Interviewer: What surface of the target does this antibody Fv cover?

Designer: The target is a bacterial plasmid stabilization protein, and the Fv covers a proline-containing loop and the neighbouring strands, which carry leucines, histidines and arginines.

Interviewer: Here is the target sequence: MRIRYTREAIQDLQRLRAFIAQHDPQAAARAATDLVRRIEALAAHPRLGRPVEQAPAPDVLRDLITPHHVIRYLLHDDTLHILRLWHQRENLPGGI

And here is the starting Fv: VH: QITLKESGPTLVKPTQTLTLTCTVSGFSLTSFNVHWIRQPPGKALEWLGVIISMDYEFYNAAFMSRLTITKDNSKNQVVLTMNNMDPVDTATYYCARPAVGGHPFAYWGQGTLVTVSS VL: DIQMTQSPSSLSASVGDRVTITCKASQDIKKYLAWYQQKPGKAPKLLIYDASTRQTGVPDRFSGSGYGTDFTFTISSLQPEDIATYFCQQYRSISRTFGQGTKLEIK

This is the structural model for those sequences.
């Protein structure tokens, strides 16, 4: 399955990485690598995340829950779109 | 109370660009997606598209070369732009919202009739 | 695109009659089928979703059934206020499609 990141998802990754790096740059690098690895695993297992009620159609929007983060993604036309990423203790970012 | 209202010109000439605005209240555009649908007189409803985020839109393939949907979450507005209008595009244009995410449309605007003629 | 074929295109019935309208999808849409009522000059009103679930406030005389490609909408006892056009919609995909409608008239 093809993976594509939205601009918002890229900005989310950069923000999350920068937050960790303030205290521990090596931990920030490991966390970013782990998130990317988990995202790449979704291409093989696209239904691994849980369904999201706000989806634009049934069963197309999902959240992958990791120990510290949530990855929101959309399944459409053999493409897995990474929409947002945030820390579990924050609300969905993006100036809502 | 949840409301949606379409506004914009009711008459356009062939080849012109149509711009319609859906103004919503009673819910947040960050929580619910607003769709555009039209109905030519005496004909079936046609789904036009939806915007999910600033960078992610879905359009009906028959219209996608001419459509742009944008939104401004802070103004509670969803805007439809349709280029190169033709008399066959004469229709009532609706904006609508599902009750929950991917469900069918529980809330509709009143619609606006757009006539395309010389 | 998923094509929705609705029949009949028009129907005339008496008050108290049982009315049945059918909708066929060009491919499997599971339960993701809605029925709407539309009166002249008005926006559509959602009656049934998930093939058989009545929307809140919809009278019990309206019902739906089906799964996959073949769907049925029924008014068990037609009332004078039920004069309208009725149509189905699939929402299995993000790109919605609608049936062409059934115009219902009272004799």
């Amino acid at each position: 399955m093809r993976i594509r990141y939205t601009r918002e998802a890229i900005q989310d990754l950069q923000r999350l990485r920068a937050f960790i790096a303030q205290h521990d740059p090596q931990a920030a690098a490991r966390a970013a690598t782990d998130l990317v690895r988990r995202i790449e695993a979704l291409a093989a297992h696209p239904r691994l995340g849980r369904p999201v009620e706000q989806a634009p159609a049934p069963d197309v929007l999902r959240d992958l829950i990791t120990p510290h983060h949530v990855i929101r993604y959309l399944l459409h036309d053999d493409t897995l779109h990474i929409l947002r990423l945030w820390h579990q203790r924050e609300n969905l970012p993006g100036g809502i | 109370q949840i409301t949606l209202k379409e506004s914009g010109p009711t008459l356009v000439k062939p080849t012109q660009t149509l711009t319609l605005t859906c103004t919503v209240s009673g819910f947040s555009l960050t929580s619910f997606n607003v769709h555009w649908i039209r109905q030519p007189p005496g004909k079936a409803l046609e789904w036009l598209g939806v915007i999910i985020s600033m960078d992610y839109e879905f359009y009906n393939a028959a219209f996608m070369s001419r459509l742009t949907i944008t939104k401004d979450n802070s103004k509670n507005q969803v805007v439809l732009t349709m280029n190169n209008m033709d008399p066959v595009d004469t229709a009532t244009y609706y904006c609508a919202r599902p009750a929950v995410g991917g469900h069918p449309f529980a809330y509709w605007g009143q619609g606006t009739l757009v006539t395309v003629s010389s | 695109d998923i094509q929705m074929t609705q029949s009949p295109s028009s129907l005339s019935a008496s008050v108290g009659d049982r009315v049945t309208i059918t909708c066929k999808a060009s491919q499997d849409i599971k339960k993701y089928l809605a029925w709407y009522q539309q009166k002249p000059g008005k926006a559509p009103k959602l009656l049934i979703y998930d093939a058989s679930t009545r929307q809140t406030g919809v009278p019990d005389r309206f019902s739906g059934s089906g799964y996959g490609t073949d769907f049925t909408f029924t008014i068990s006892s037609l009332q004078p206020e039920d004069i309208a056009t009725y149509f189905c919609q699939q929402y299995r995909s993000i790109s919605r499609t609608f049936g062409q409608g059934t115009k219902l008239e009272i004799k």

How should we read the comparisons?

Designer: Every structure and outcome comes from computed predictions, with nothing measured. Each design is compared with the parent sequence, meaning the best so far. HC and LC mark the antibody's heavy and light chains, and numbering is sequential along each chain.

Interviewer: What does LC Y91I do?

Designer: The modelled interaction gets weaker. In CDR-L3, LC Tyr91 only grazes target Ala57 and Pro58, and the isoleucine design cannot be placed reliably. Such light contacts do not explain the loss.

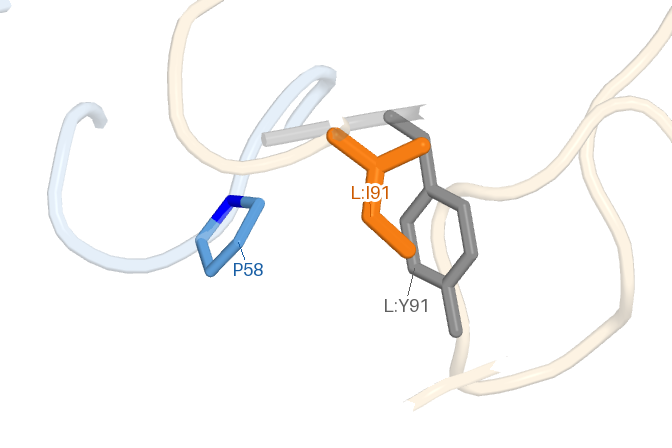
LC Y91I near target Pro58, with the old side chain gray, the new one orange and target residues blue. Only one of the repeated predictions is pictured each time, with dashes for its possible hydrogen bonds; the description keeps to bonds found in a majority of the models.

Interviewer: And LC R96T?

Designer: It weakens the modelled interaction. LC Arg96, also in CDR-L3, donates a hydrogen bond to the backbone of target Pro56. Threonine is probably too short to reach, though its pose is uncertain.

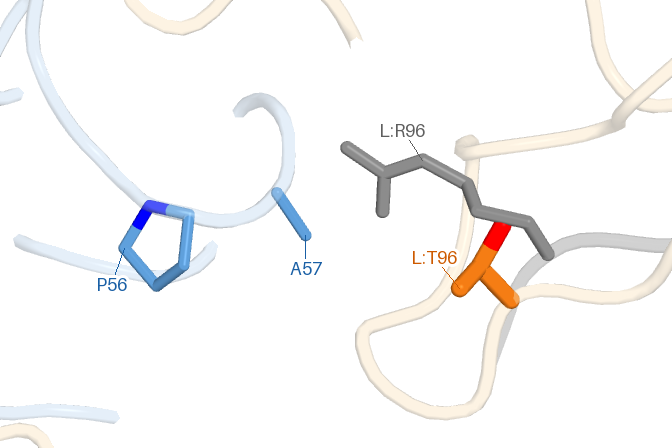
LC R96T beside target Pro56 and Ala57.

Interviewer: How does LC Y91L fare?

Designer: The modelled interaction is weaker, and no dependable pose replaces the tyrosine's light touch on the target loop. Since both aliphatic replacements lose ground, the ring may help shape the antibody's own binding surface.

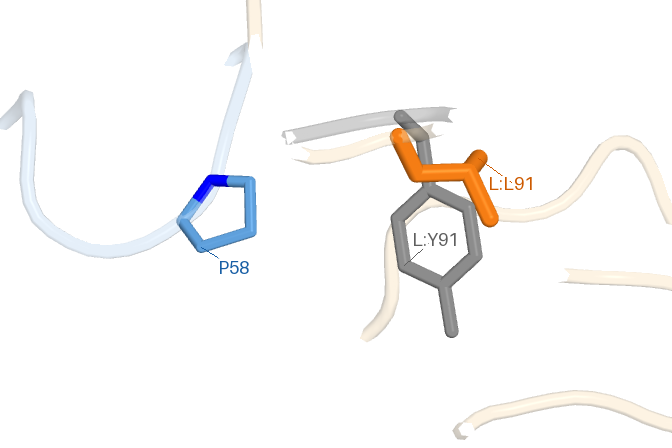
LC Y91L laid onto the parent's pose, near target Pro58.

Interviewer: What about HC F58H?

Designer: This gives a weaker modelled interaction. HC Phe58, in CDR-H2, rests against target His76. Histidine leaves the placement unsettled, perhaps because a polar ring suits this spot less than a hydrophobic one.

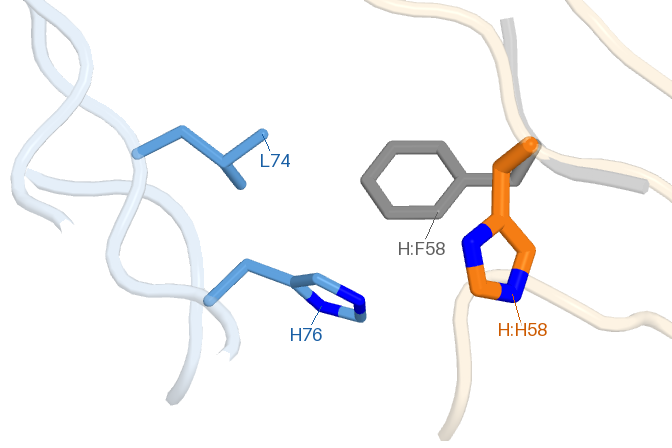
HC F58H with target Leu74 and His76.

Interviewer: What happens with HC G101D?

Designer: The modelled interaction weakens. HC Gly101, in CDR-H3, brushes target Glu53 and Gln54. Aspartate yields no trustworthy pose, but it could crowd the loop and would bring negative charge near the glutamate.

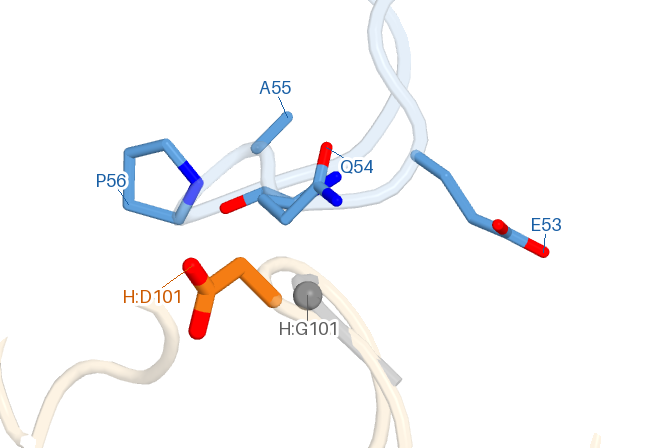
HC G101D laid onto the parent's pose, along target Glu53 to Pro56.

Interviewer: And LC S93Q?

Designer: Here the modelled interaction comes out weaker. LC Ser93 in CDR-L3 scarcely meets target Ala57, and the glutamine design has no clear placement. The contacts offer little explanation.

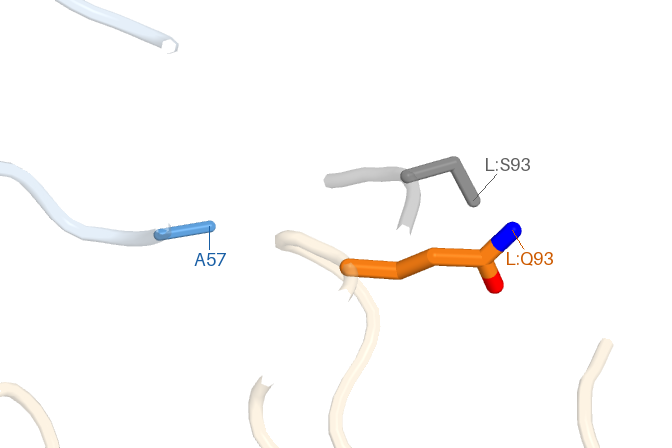
LC S93Q near target Ala57.

Interviewer: What does LC R96W do?

Designer: It makes the modelled interaction weaker and the pose uncertain. Tryptophan can donate a hydrogen bond, but its rigid ring probably cannot approach the backbone of target Pro56 as flexible arginine does.

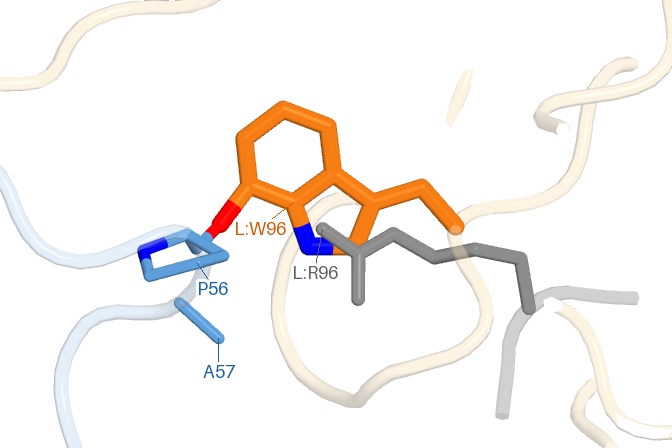
LC R96W beside target Pro56 and Ala57.

Interviewer: How about LC I94V?

Designer: The modelled interaction is essentially unchanged. LC Ile94 in CDR-L3 lies against target Pro56, Ala57 and His76. Valine, one carbon smaller, keeps the loop contacts and loses the histidine, suggesting that this contact adds little here. The parent sequence keeps isoleucine.

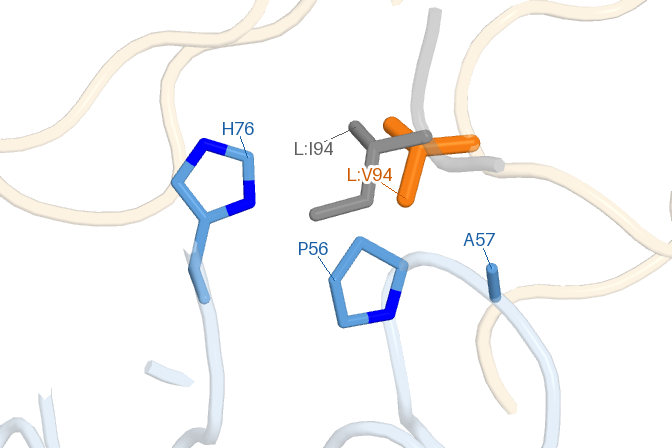
LC I94V with target Pro56, Ala57 and His76.

Interviewer: What comes of HC F58R?

Designer: A weaker modelled interaction. The ring that meets target His76 gives way to a long, charged chain, and the binder has no settled position. Together with the histidine result, this suggests a preference for nonpolar side chains.

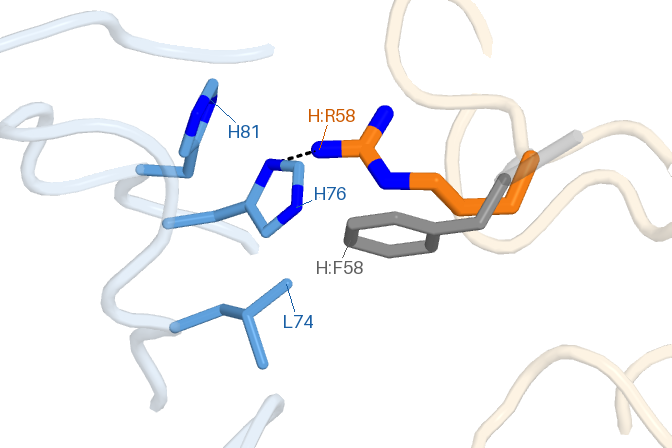
HC F58R with target Leu74, His76 and His81.

Interviewer: And HC G101A?

Designer: The modelled interaction is probably weaker. Alanine adds just a methyl group where glycine skims target Glu53 and Gln54, yet the pose becomes unreliable. Space may be tight, or CDR-H3 may need a backbone shape that glycine adopts easily.

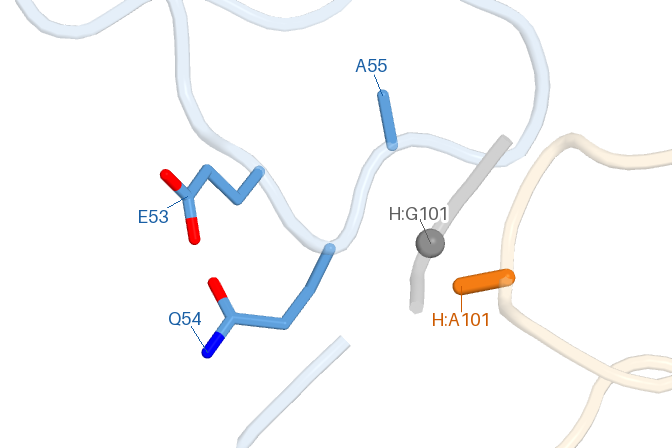
HC G101A near target Glu53, Gln54 and Ala55.

Interviewer: How does HC Y56E compare?

Designer: Its modelled interaction is weaker. HC Tyr56 in CDR-H2 both leans on target His81 and hydrogen-bonds to it. The glutamate's contacts cannot be assigned, but it presumably cannot replace the ring's broad surface.

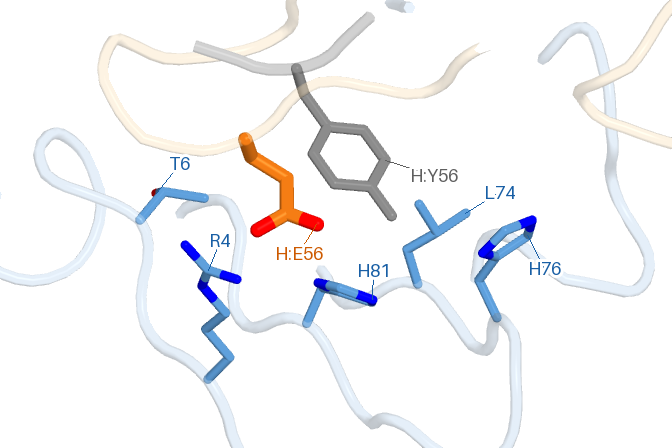
HC Y56E with target Leu74, His76 and His81.

Interviewer: What about HC I52K?

Designer: The modelled interaction gets weaker. HC Ile52 in CDR-H2 makes a hydrophobic contact with target Pro56. Lysine produces no convincing pose, plausibly because burying a charge against proline is costly.

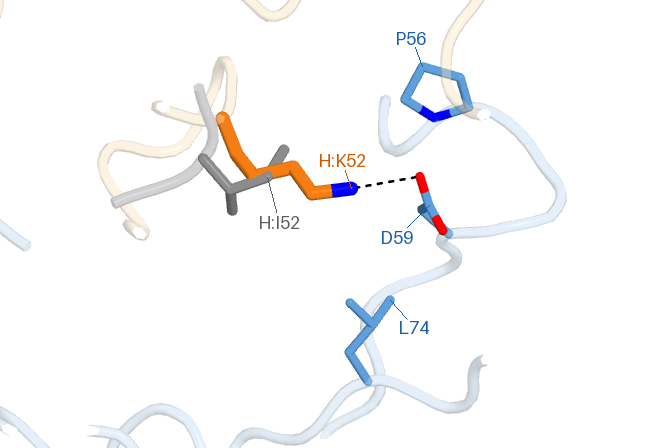
HC I52K with target Pro56, Asp59 and Leu74.

Interviewer: And LC R96L?

Designer: Leucine weakens the modelled interaction and leaves the placement in doubt. Its side chain cannot hydrogen-bond to the backbone of target Pro56. Alongside threonine and tryptophan, it suggests that arginine's combination of reach and polar tip matters.

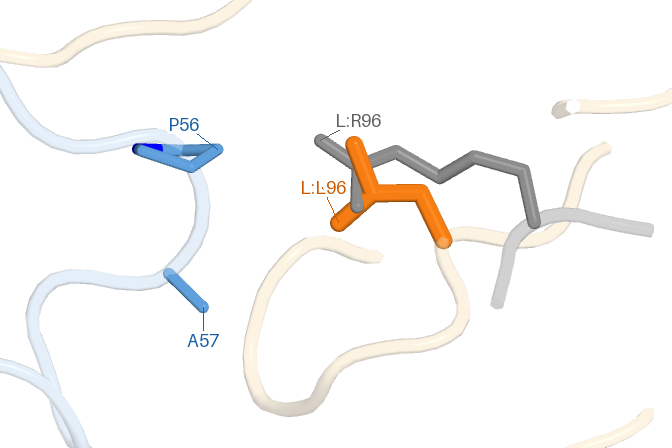
LC R96L beside target Pro56 and Ala57.

Interviewer: What happens with HC S53W?

Designer: The modelled interaction gets far stronger. HC Ser53 in CDR-H2 hardly reaches target Glu8, whereas tryptophan settles against target Val52, Gln54 and Leu61. Its large ring likely covers nonpolar surface that serine cannot.

The pose also shifts. HC Asn33 gains a hydrogen bond to the backbone of target Gln54. HC Tyr56 leaves target His81 and hydrogen-bonds to target Glu8 and the Leu83 backbone, while HC Asp55 no longer sits near the like charge of target Glu8. These changes may all contribute. This design becomes the parent sequence.

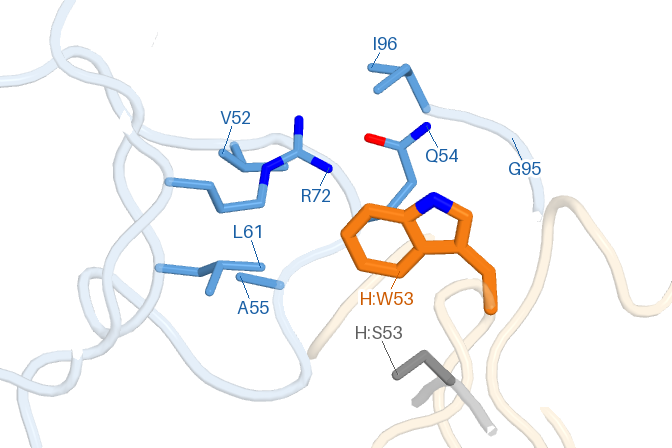
HC S53W with target Val52, Gln54 and Leu61, the old binder laid onto the new pose.

Interviewer: On that parent sequence, what does HC G102D do?

Designer: It makes the modelled interaction far weaker. HC Gly102 in CDR-H3 forms a backbone-to-backbone hydrogen bond with target Ala55, and the aspartate design cannot be positioned with confidence. So close an approach probably leaves little room for a charged side chain.

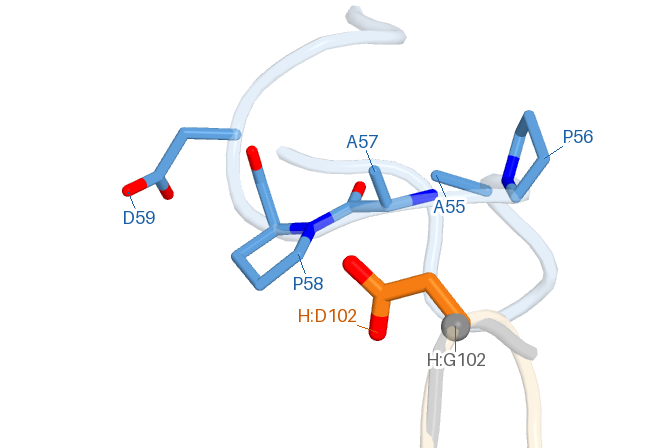
HC G102D laid onto the parent's pose, along target Ala55 to Asp59.

Interviewer: And HC F58L?

Designer: The modelled interaction strengthens. In the current parent sequence, HC Phe58 touches target Leu74, and leucine keeps that contact while adding target Pro56. HC Met54 now meets target Leu83, and HC Tyr56 trades its hydrogen bonds to target Glu8 and Leu83 for contact with target Leu74.

Unlike histidine and arginine, which were tried before the pose shifted, leucine keeps the position hydrophobic, and its branched shape may fit better than a ring. This substitution joins HC S53W in the parent sequence.

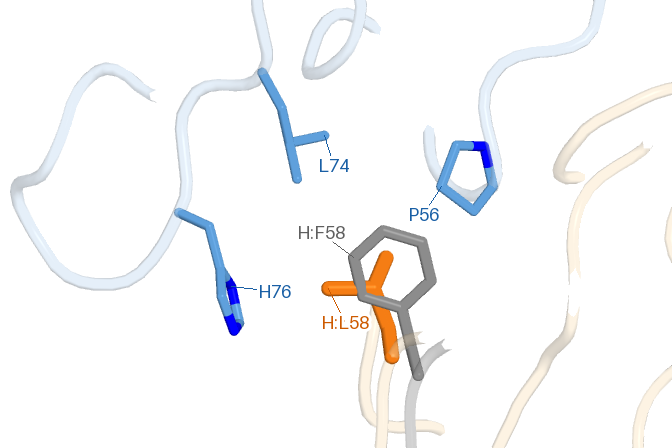
HC F58L with target Pro56, Leu74 and His76.

Interviewer: How does HC G101R fare?

Designer: The modelled interaction is much weaker. In this parent sequence, the backbone of HC Gly101 hydrogen-bonds to target Gln54. Arginine lies against target Glu53 instead, and HC Val100 loses its own contact with that glutamate. An opposite charge apparently does not compensate. With aspartate and probably alanine also weaker, the likeliest problem is having a side chain here at all.

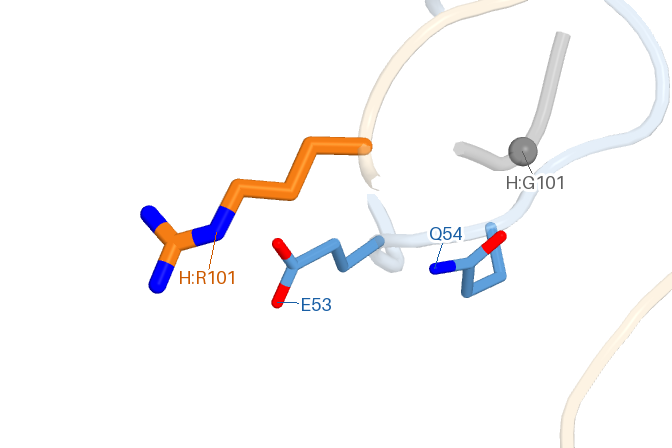
HC G101R with target Glu53 and Gln54, the old binder laid onto the new pose.

Interviewer: Which design ranks best overall?

Designer: The one carrying HC S53W and HC F58L. Its modelled interaction is far stronger than the starting design's, and its interface is predicted with confidence.

Its sequence is: VH: QITLKESGPTLVKPTQTLTLTCTVSGFSLTSFNVHWIRQPPGKALEWLGVIIWMDYELYNAAFMSRLTITKDNSKNQVVLTMNNMDPVDTATYYCARPAVGGHPFAYWGQGTLVTVSS VL: DIQMTQSPSSLSASVGDRVTITCKASQDIKKYLAWYQQKPGKAPKLLIYDASTRQTGVPDRFSGSGYGTDFTFTISSLQPEDIATYFCQQYRSISRTFGQGTKLEIK

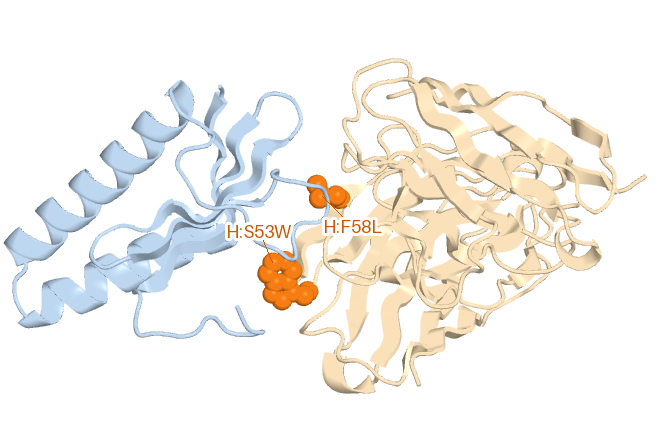
The whole final complex, with the target pale blue, the binder pale orange and the HC S53W and HC F58L side chains as orange spheres.

Interviewer: So what does this target want from a binder?

Designer: The predictions favor hydrophobic coverage by CDR-H2. That means a large aromatic at HC position 53 against target Val52, Gln54 and Leu61, with aliphatic HC Ile52 and HC Leu58 around target Pro56. HC Met54 and HC Tyr56 extend the coverage over target Leu74 and Leu83.

They also favor a close, hydrogen-bonded fit along the target loop. HC Gly101 and HC Gly102 bring their backbones to target Gln54 and Ala55, HC Ser31 and HC Asn33 also engage target Gln54, and long, polar LC Arg96 reaches the backbone of target Pro56. LC Tyr32 covers target Pro58, and LC position 94 supplies a branched hydrophobic side chain, with valine matching isoleucine in the starting background.

The predictions disfavor side chains on those glycines, polar or charged replacements at HC positions 52 and 58, glutamate at HC position 56, and loss of LC Arg96. They also favor keeping LC Tyr91 and LC Ser93, so a light contact does not mean a position is free to change.